Designing a minibinder against a Geobacteraceae histidine kinase

Target histidine kinase (possibly a single domain): MGRTEGEHALKDPKNITRSRLLIAEDDPMLRQIMGIILRRDNYDIDFAENGQVAVEMWEKGGYDLILMDVQMPWLNGLNATAAIREKEHSHGGHTPIIAMTAHSLQEDRQRCLAAGMDACLSKPLDLKESRQVIQEMLYQAKVEEEIG

Starting binder: EESIIEILLELIEKLKNSEYDGFYEELGEIAKSGDKEAVKNFKKEMKKELDEREESDTGLIILLFLIQFLKGYLENGDEELEELFKEFLEEILQ

Here is the predicted structure of the unmutated complex.
């Protein structure tokens, strides 16, 4: 009975978590910052310190959305996203992935979308913009699930 | 009890290093003055600086977080933003 309960109810101290986010970011201070920014939005947040860990954690399952830093050492966010999309092509599903990039959004946006990301946010994350984009992606994912 | 500006100034002293000293000094002066136009211009300048770096520059990203919070604090006075800003500053100072 590992069922998540989210039927319009507020987070219940008993066992309810509405959405699980995975945040892939290699800098420990930036992970801390993002936790502070996002924890007031009632998310269950886990962190991955690099792209490989992000893919491994995603594969074990249960994430509704990923915030993926594009510029990570080892396996960068573009390659991590491509790995996830390849596995989804084989096994089904589509986890929303939002790119986080430090560089010019126009130039990086096309590469992020071509790699299979669903949206892009500029680092540092703006509080209002990040809330809006995350909520929109989670909503769209639920609508697609219900249609199918 | 310390104000948000006093906490920010304390953090600036802790984060100073040779690479970012000038940027943190400017942030400190803007925080003391409360000059909304200065913080807006500084944010634009630092975004340009970040875009010109070949690699993701974590130090500049953290600086931009601080500028962004200060700008929001000076412009809006939003209670939620003030609480987040204080929490953010205290977490970094640890």
């Amino acid at each position: 009975m590992g069922r998540t309960e989210g039927e319009h109810a507020l987070k219940d101290p008993k066992n309810i978590t509405r959405s699980r986010l995975l945040i892939a970011e290699d800098d420990p201070m930036l992970r801390q910052i993002m936790g502070i920014i996002l924890r007031r939005d009632n998310y269950d947040i886990d962190f991955a310190e690099n792209g490989q860990v992000a893919v491994e954690m995603w594969e074990k399952g249960g994430y509704d959305l990923i915030l993926m830093d594009v510029q990570m050492p080892w396996l960068n966010g573009l390659n991590a996203t491509a790995a996830i999309r390849e596995k989804e092509h084989s096994h089904g599903g589509h986890t929303p992935i939002i790119a986080m990039t430090a560089h010019s959004l126009q130039e990086d946006r096309q590469r992020c979308l071509a790699a299979g990301m669903d949206a892009c946010l500029s680092k540092p994350l703006d509080l209002k913009e990040s809330r809006q984009v995350i909520q929109e992606m989670l909503y769209q994912a639920k609508v697609e699930e219900e249609i199918g | 009890e310390e104000s948000i500006i006093e906490i920010l100034l304390e953090l600036i002293e802790k984060l100073k290093n040779s690479e970012y000293d000038g940027f943190y000094e400017e942030l400190g002066e803007i925080a003391k003055s409360g000059d909304k136009e200065a913080v807006k211009n500084f944010k634009k300048e630092m975004k340009k600086e970040l875009d010109e770096r070949e690699e993701s520059d974590t130090g500049l990203i953290i600086l931009l977080f601080l500028i962004q919070f200060l700008k929001g604090y000076l412009e809006n006075g939003d209670e939620e933003l003030e609480e987040l800003f204080k929490e953010f500053l205290e977490e970094i100072l640890q």

All structures and effects on binding described here are computer predictions, not measurements.

1. Problem: With the starting binder as the reference, or best design so far, what do L50A and L64M do? Solution: The predicted effect is negative, and the reference stays. In binder helix 3, L50 rests against target A102, whereas the smaller alanine meets target P124. In helix 4, methionine keeps leucine's contact with that proline, but neighbouring F65 trades target L30 and P124 for L127. Disturbed packing may be the cost.

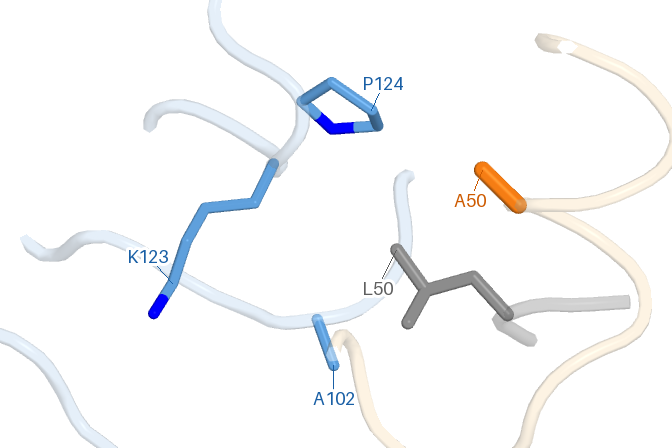
L50A beside target A102 and P124, with the old side chain gray, the new one orange and target residues blue. In every panel, a dashed line is a polar contact in that particular model; some don't hold up in repeat predictions, and the text doesn't count them.

2. Problem: How does the binder fare with S56E and L84I? Solution: The predicted effect is positive, and both changes enter the reference. In the binder's loop, E56 keeps serine's contact with target Q71, reaches A102 and forms a salt bridge with K123, despite the target's acidic E25, D26 and D69 nearby. In helix 5, I84 exchanges target L127 for I36 while staying against R40. The charge pairing, the repacking or both could help.

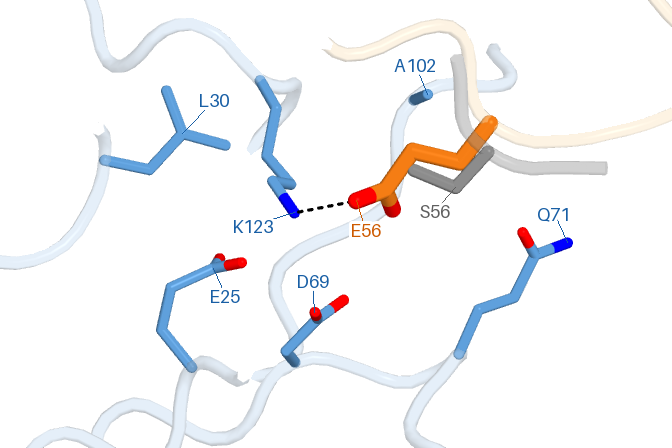
S56E among target E25, D69, Q71, A102 and K123.

3. Problem: What follows from K47R, T58P and F65Y? Solution: All three join the reference, with a positive predicted effect. Binder K47 only grazes the target, but arginine hydrogen-bonds to the backbone of target A102 and K123. Binder P58 keeps target D27 and loses L30. Binder Y65 retains phenylalanine's contacts with target I33, I37 and P124, adds L30 and L125, and hydrogen-bonds to the L125 backbone. Satisfying these backbone groups plausibly helps, though no change is tested alone.

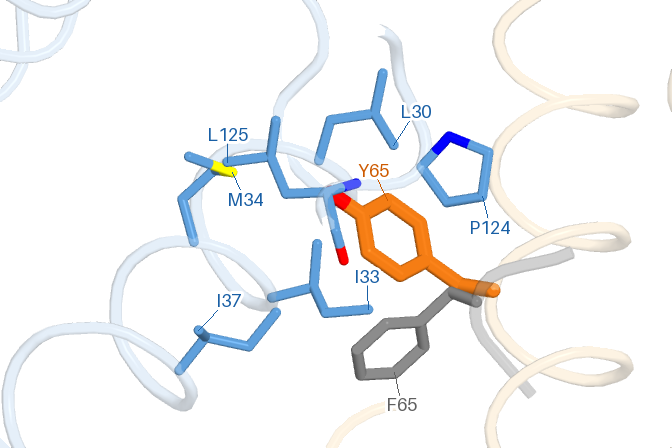
F65Y among target L30, I33, I37, P124 and L125.

4. Problem: What happens with L50Y, D51L and E54S? Solution: Their predicted effect is negative. Binder Y50 still meets target A102, but L51 lies against target H103 and cannot reproduce aspartate's hydrogen bonds to S104. Binder S54 gives up a faint contact with that histidine, while R47 and R53 also lose hydrogen bonds. The thinner polar network is a likely cause.

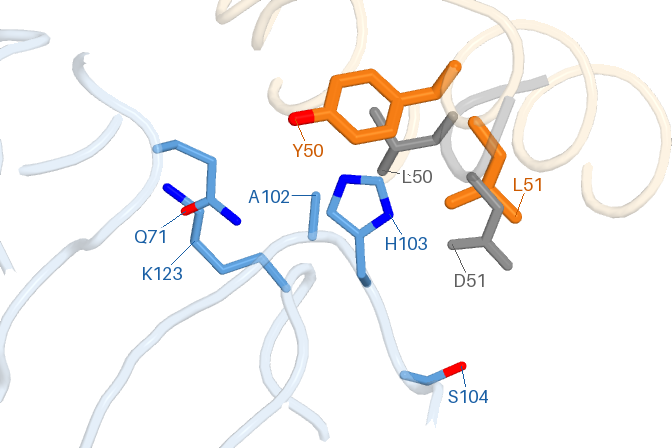
D51L and L50Y near target A102, H103 and S104.

5. Problem: How do R47H and E56I compare with the reference? Solution: The pair has a negative predicted effect. The shorter histidine loses arginine's hydrogen bonds to the target backbone. Binder I56 touches target A102 and H103 but has no charge to pair with K123. Either polar loss could account for the result.

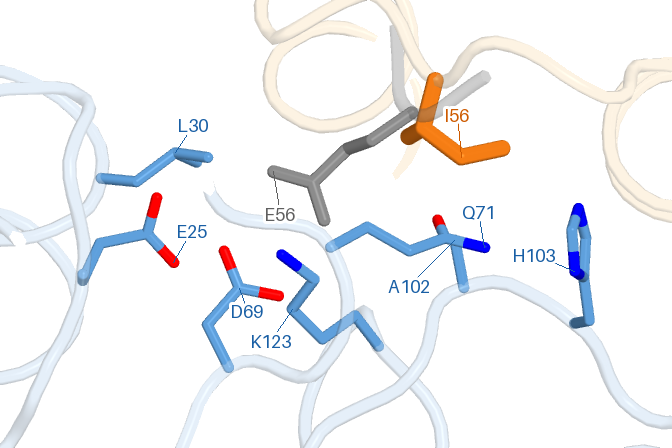
E56I near target Q71, A102, H103 and K123.

6. Problem: What comes of I62T, E80D and E83R? Solution: Together they are negative in the prediction. Binder I62 sits against target M29, which the smaller, polar threonine hardly reaches. Binder D80 preserves the salt bridge to target R131, but R83 replaces a bridge to target R40 with two neighbouring positive charges. Both repulsion and lost packing are plausible costs.

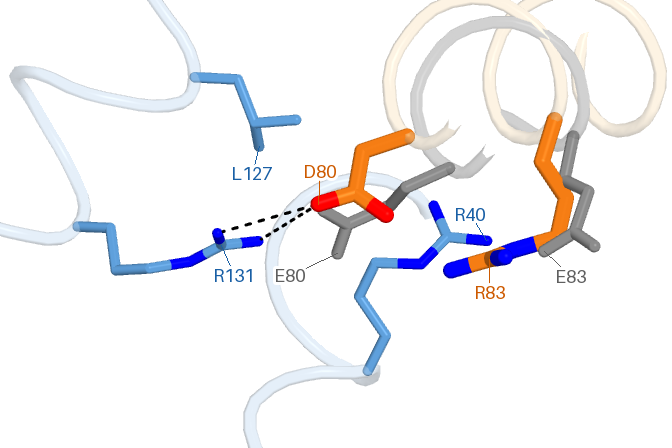
E80D and E83R beside target R40, L127 and R131.

7. Problem: What is the effect of D51E with E56F? Solution: It is predicted to be negative. The longer binder E51 still hydrogen-bonds to target S104, but no longer to its backbone. Binder F56 keeps target Q71 while losing A102 and the K123 salt bridge. As with isoleucine, a hydrophobic group may suit this charged region poorly.

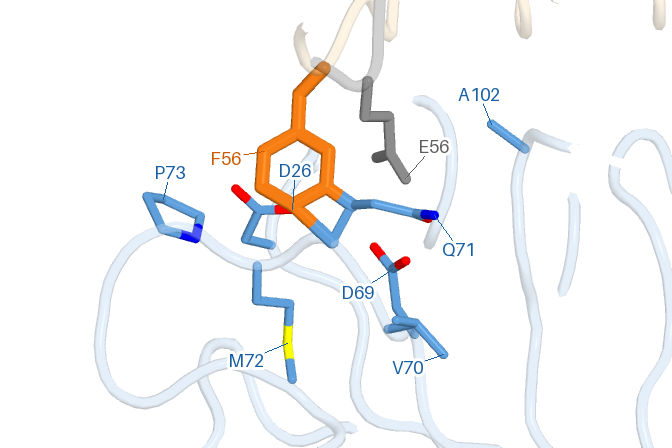
E56F near target D26, D69, Q71 and A102.

8. Problem: What do F69W and E91Y do? Solution: The predicted effect is positive, so the reference takes both. Binder position 69 shifts its contact from target I37 to I33. Binder Y91 keeps target Q32 and exchanges I36 for M29. The large rings may cover this mostly hydrophobic target helix better, although their contributions cannot be separated.

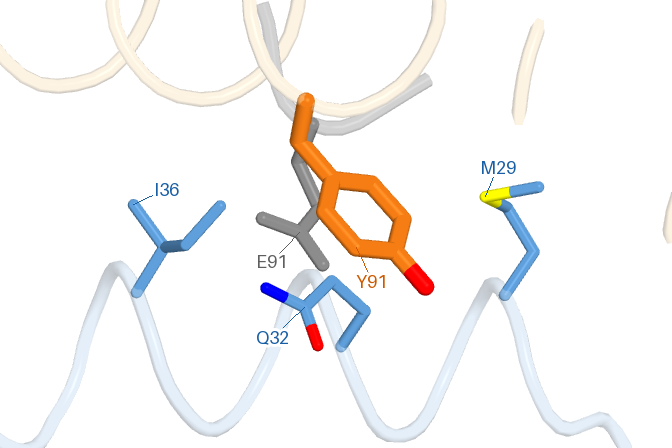
E91Y beside target M29, Q32 and I36.

9. Problem: How does the binder respond to R47K and I61T? Solution: The predicted effect is about neutral, and the reference stays. Here lysine makes the same backbone hydrogen bonds as arginine and adds a bond to target S122. Threonine retains isoleucine's contacts with target L30 and K123. Each seems able to fill the old role.

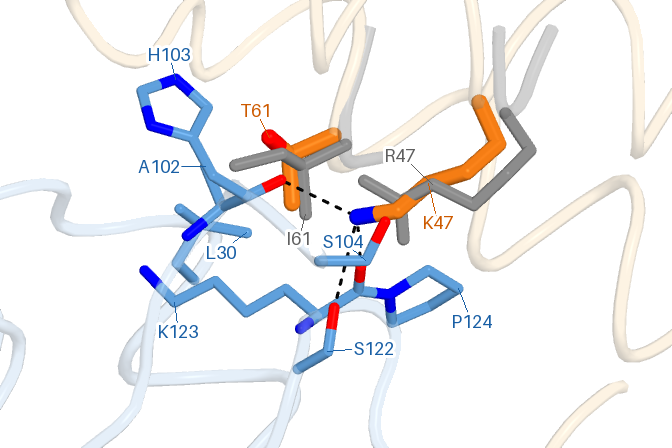
R47K and I61T among target L30, A102, S122 and K123.

10. Problem: What results from L64G, Y65H and F88E? Solution: The predicted effect is strongly negative. Glycine all but loses leucine's contact with target P124 and may destabilise helix 4. Binder H65 loses target L30 and the hydrogen bond to L125. Binder E88 keeps target I36 but loses M29 and I33, putting a charge on a hydrophobic surface. The centre of the interface is probably weakened in several ways.

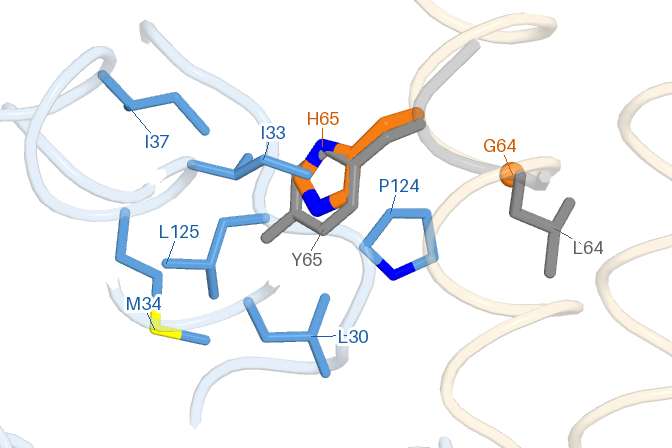
Y65H and L64G near target L30, I33, P124 and L125.

11. Problem: What happens with E80K and E83D? Solution: They are roughly neutral in the prediction and are not kept. Binder E80 pairs with target R131 but lies near acidic D41. Lysine reverses this, pairing with the aspartate and facing the arginine's like charge, so the effects may cancel. Binder D83 swaps the salt bridge to target R40 for a backbone hydrogen bond.

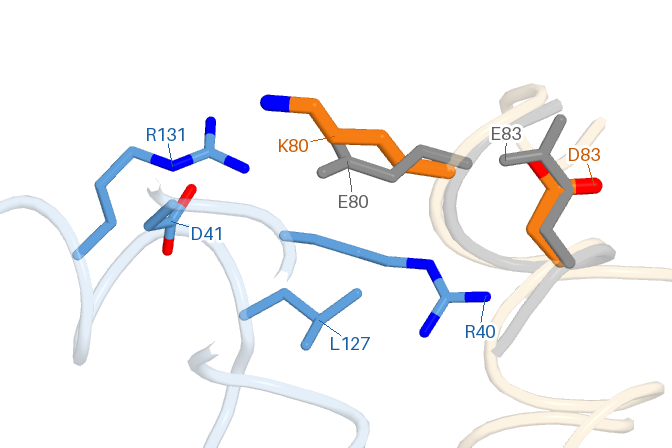
E80K and E83D beside target R40, D41 and R131.

12. Problem: How do E56S, L64S and Y91R fare? Solution: With a near-neutral predicted effect, they leave the reference in place. Binder S56 loses the bridge to target K123 but also escapes the nearby acids, perhaps an even trade. Binder S64 still touches target P124. Binder R91 leaves target M29 and Q32 for I36, close to positive R39. The contacts do not explain why this brings no net cost.

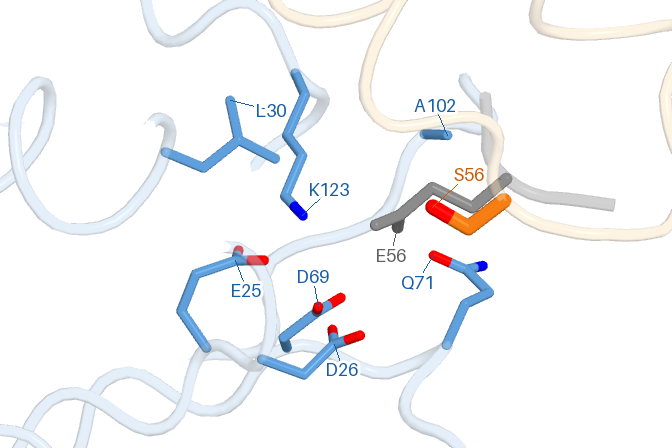
E56S among target E25, D26, D69, Q71 and K123.

13. Problem: What follows from L64D, Y65W and E87D? Solution: A large negative effect is predicted. Binder D64 puts a charge where leucine met target P124. Binder W65 loses target L30 and L125, including tyrosine's hydrogen bond, and the shorter D87 forfeits salt bridges to target R39 and R40. The parallel with trial 10 points toward binder positions 64 and 65 without isolating either.

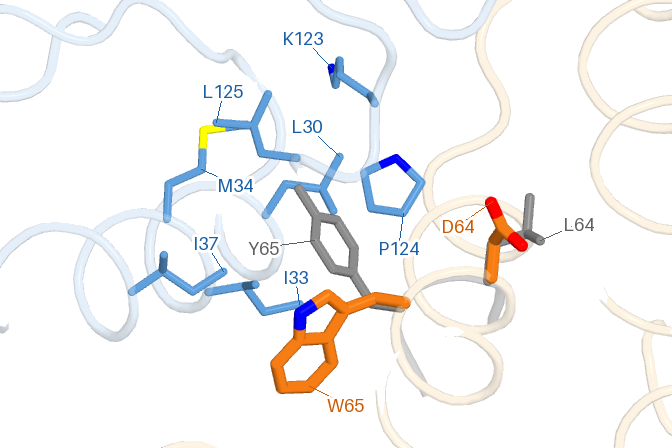
Y65W and L64D near target L30, I33, P124 and L125.

14. Problem: What do L64V, D78S and I84L do? Solution: The predicted effect is negative. Binder V64 still meets target P124, and binder L84 keeps target I36, R40 and L127. In a binder loop, S78 loses only a marginal contact with target K128. Elsewhere, binder L50 parts from target A102, but the contacts offer no clear explanation.

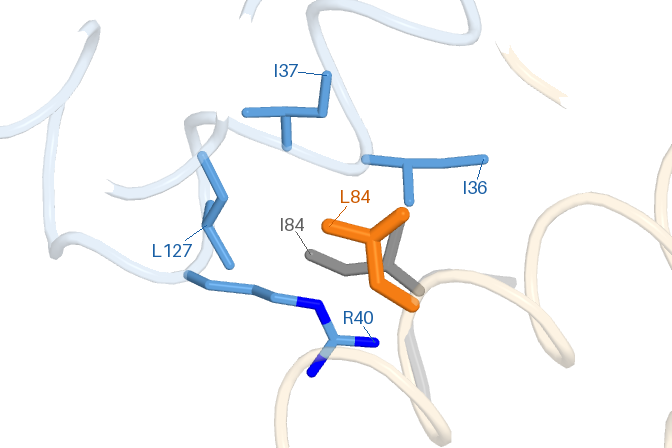
I84L beside target I36, R40 and L127.

15. Problem: How do D78G and E87I compare with the reference? Solution: The prediction is about neutral, and neither is adopted. Binder G78 has no lasting target contact. Binder I87 loses the salt bridges to target R39 and R40 but lies against I36 and R39. Binder E83 picks up a bridge to target R39, which may compensate.

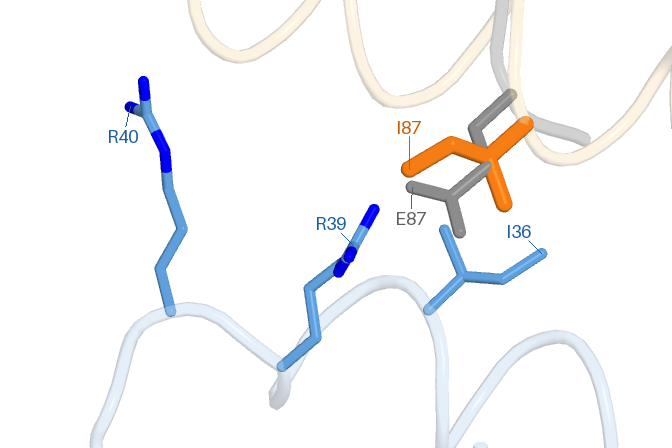
E87I beside target I36, R39 and R40.

16. Problem: What comes of E55K and E80Q? Solution: The reference stays, as the predicted effect is essentially neutral. Binder position 55 makes no consistent target contact with either charge. Binder Q80 turns the salt bridge to target R131 into a hydrogen bond and avoids repulsion from target D41, plausibly a balanced exchange.

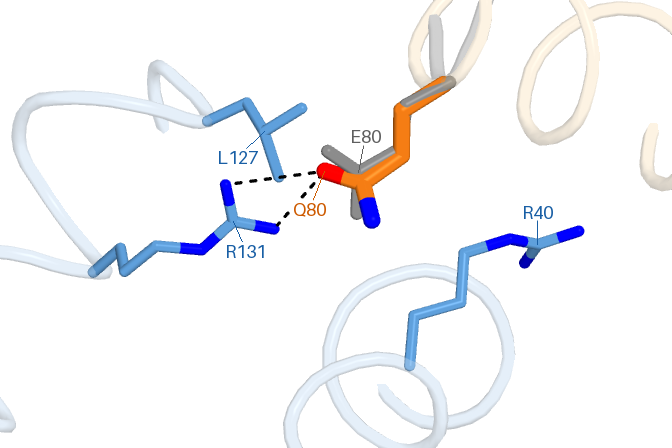
E80Q near target R40, L127 and R131.

17. Problem: What is the effect of I61E with F88M? Solution: The prediction is negative. Binder E61 forms a salt bridge with target K123, but binder E56 loses its own, and the new acid lies near target E25. Binder M88 keeps target I33 and I36 but loses M29. Crowded charges or the missing aromatic ring could be responsible.

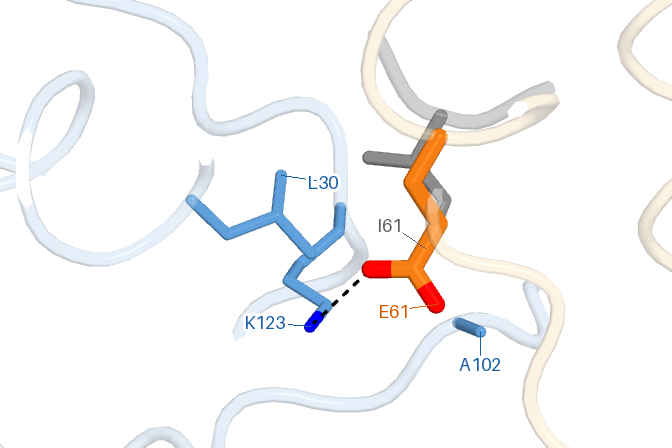
I61E beside target L30, A102 and K123.

18. Problem: How does the binder respond to D51W, I84M and F88N? Solution: The predicted effect is strongly negative. The variant cannot be placed reliably on the target, so its contacts are unknown. In the reference, binder D51 hydrogen-bonds to target S104, while binder I84 and F88 together cover target M29, I33, I36, R40 and L127. Disrupting both regions at once is a likely cause.

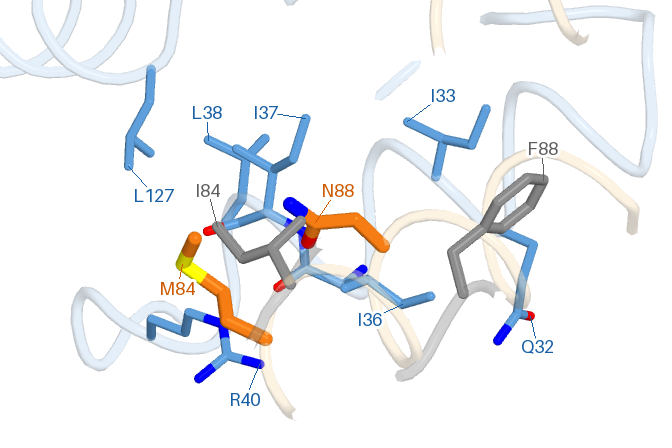
I84M and F88N, laid onto the reference's pose, near target I33, I36, R40 and L127.

The best design is the reference from trial 8. It carries K47R, S56E, T58P, F65Y, F69W, L84I and E91Y, with a confidently modelled interface and a large positive predicted effect relative to the start.

Final binder: EESIIEILLELIEKLKNSEYDGFYEELGEIAKSGDKEAVKNFKKEMRKELDEREEEDPGLIILLYLIQWLKGYLENGDEELEEIFKEFLEYILQ

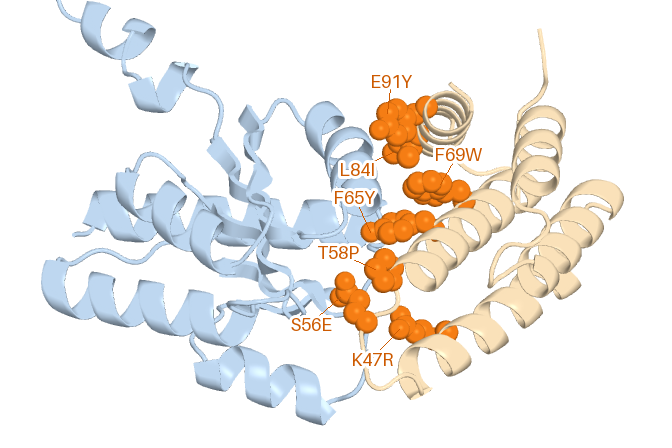
The final complex, with the target pale blue, the binder pale orange and side chains that differ from the start as orange spheres.

What does this target want? Every trial combines changes, so the preferences of single positions are inferred. At the centre, the predictions favor hydrophobic cover for target M29, L30, I33, I36 and P124. Binder Y65 supplies both a ring and a hydrogen bond to the target L125 backbone, alongside the binder's aromatic F88 and aliphatic I62, L64 and I84. Binder W69 and Y91 are favored as a pair, though arginine at 91 and serine at 64 are tolerated in one combination.

Along the target's A102 to S104 loop and at K123, the predictions favor polar partners: arginine or lysine at binder position 47, aspartate at 51, and glutamate or serine at 56, with leucine retained at 50. Binder positions 80, 83 and 87 are more forgiving, and each can give up salt bridges in a neutral trial.

The predictions disfavor combinations that put large hydrophobic groups at binder position 51 or 56, acids at 61, 64 or 88, glycine at 64, or arginine at 83 opposite target R40. Every large predicted loss includes replacing binder Y65, F88 or both.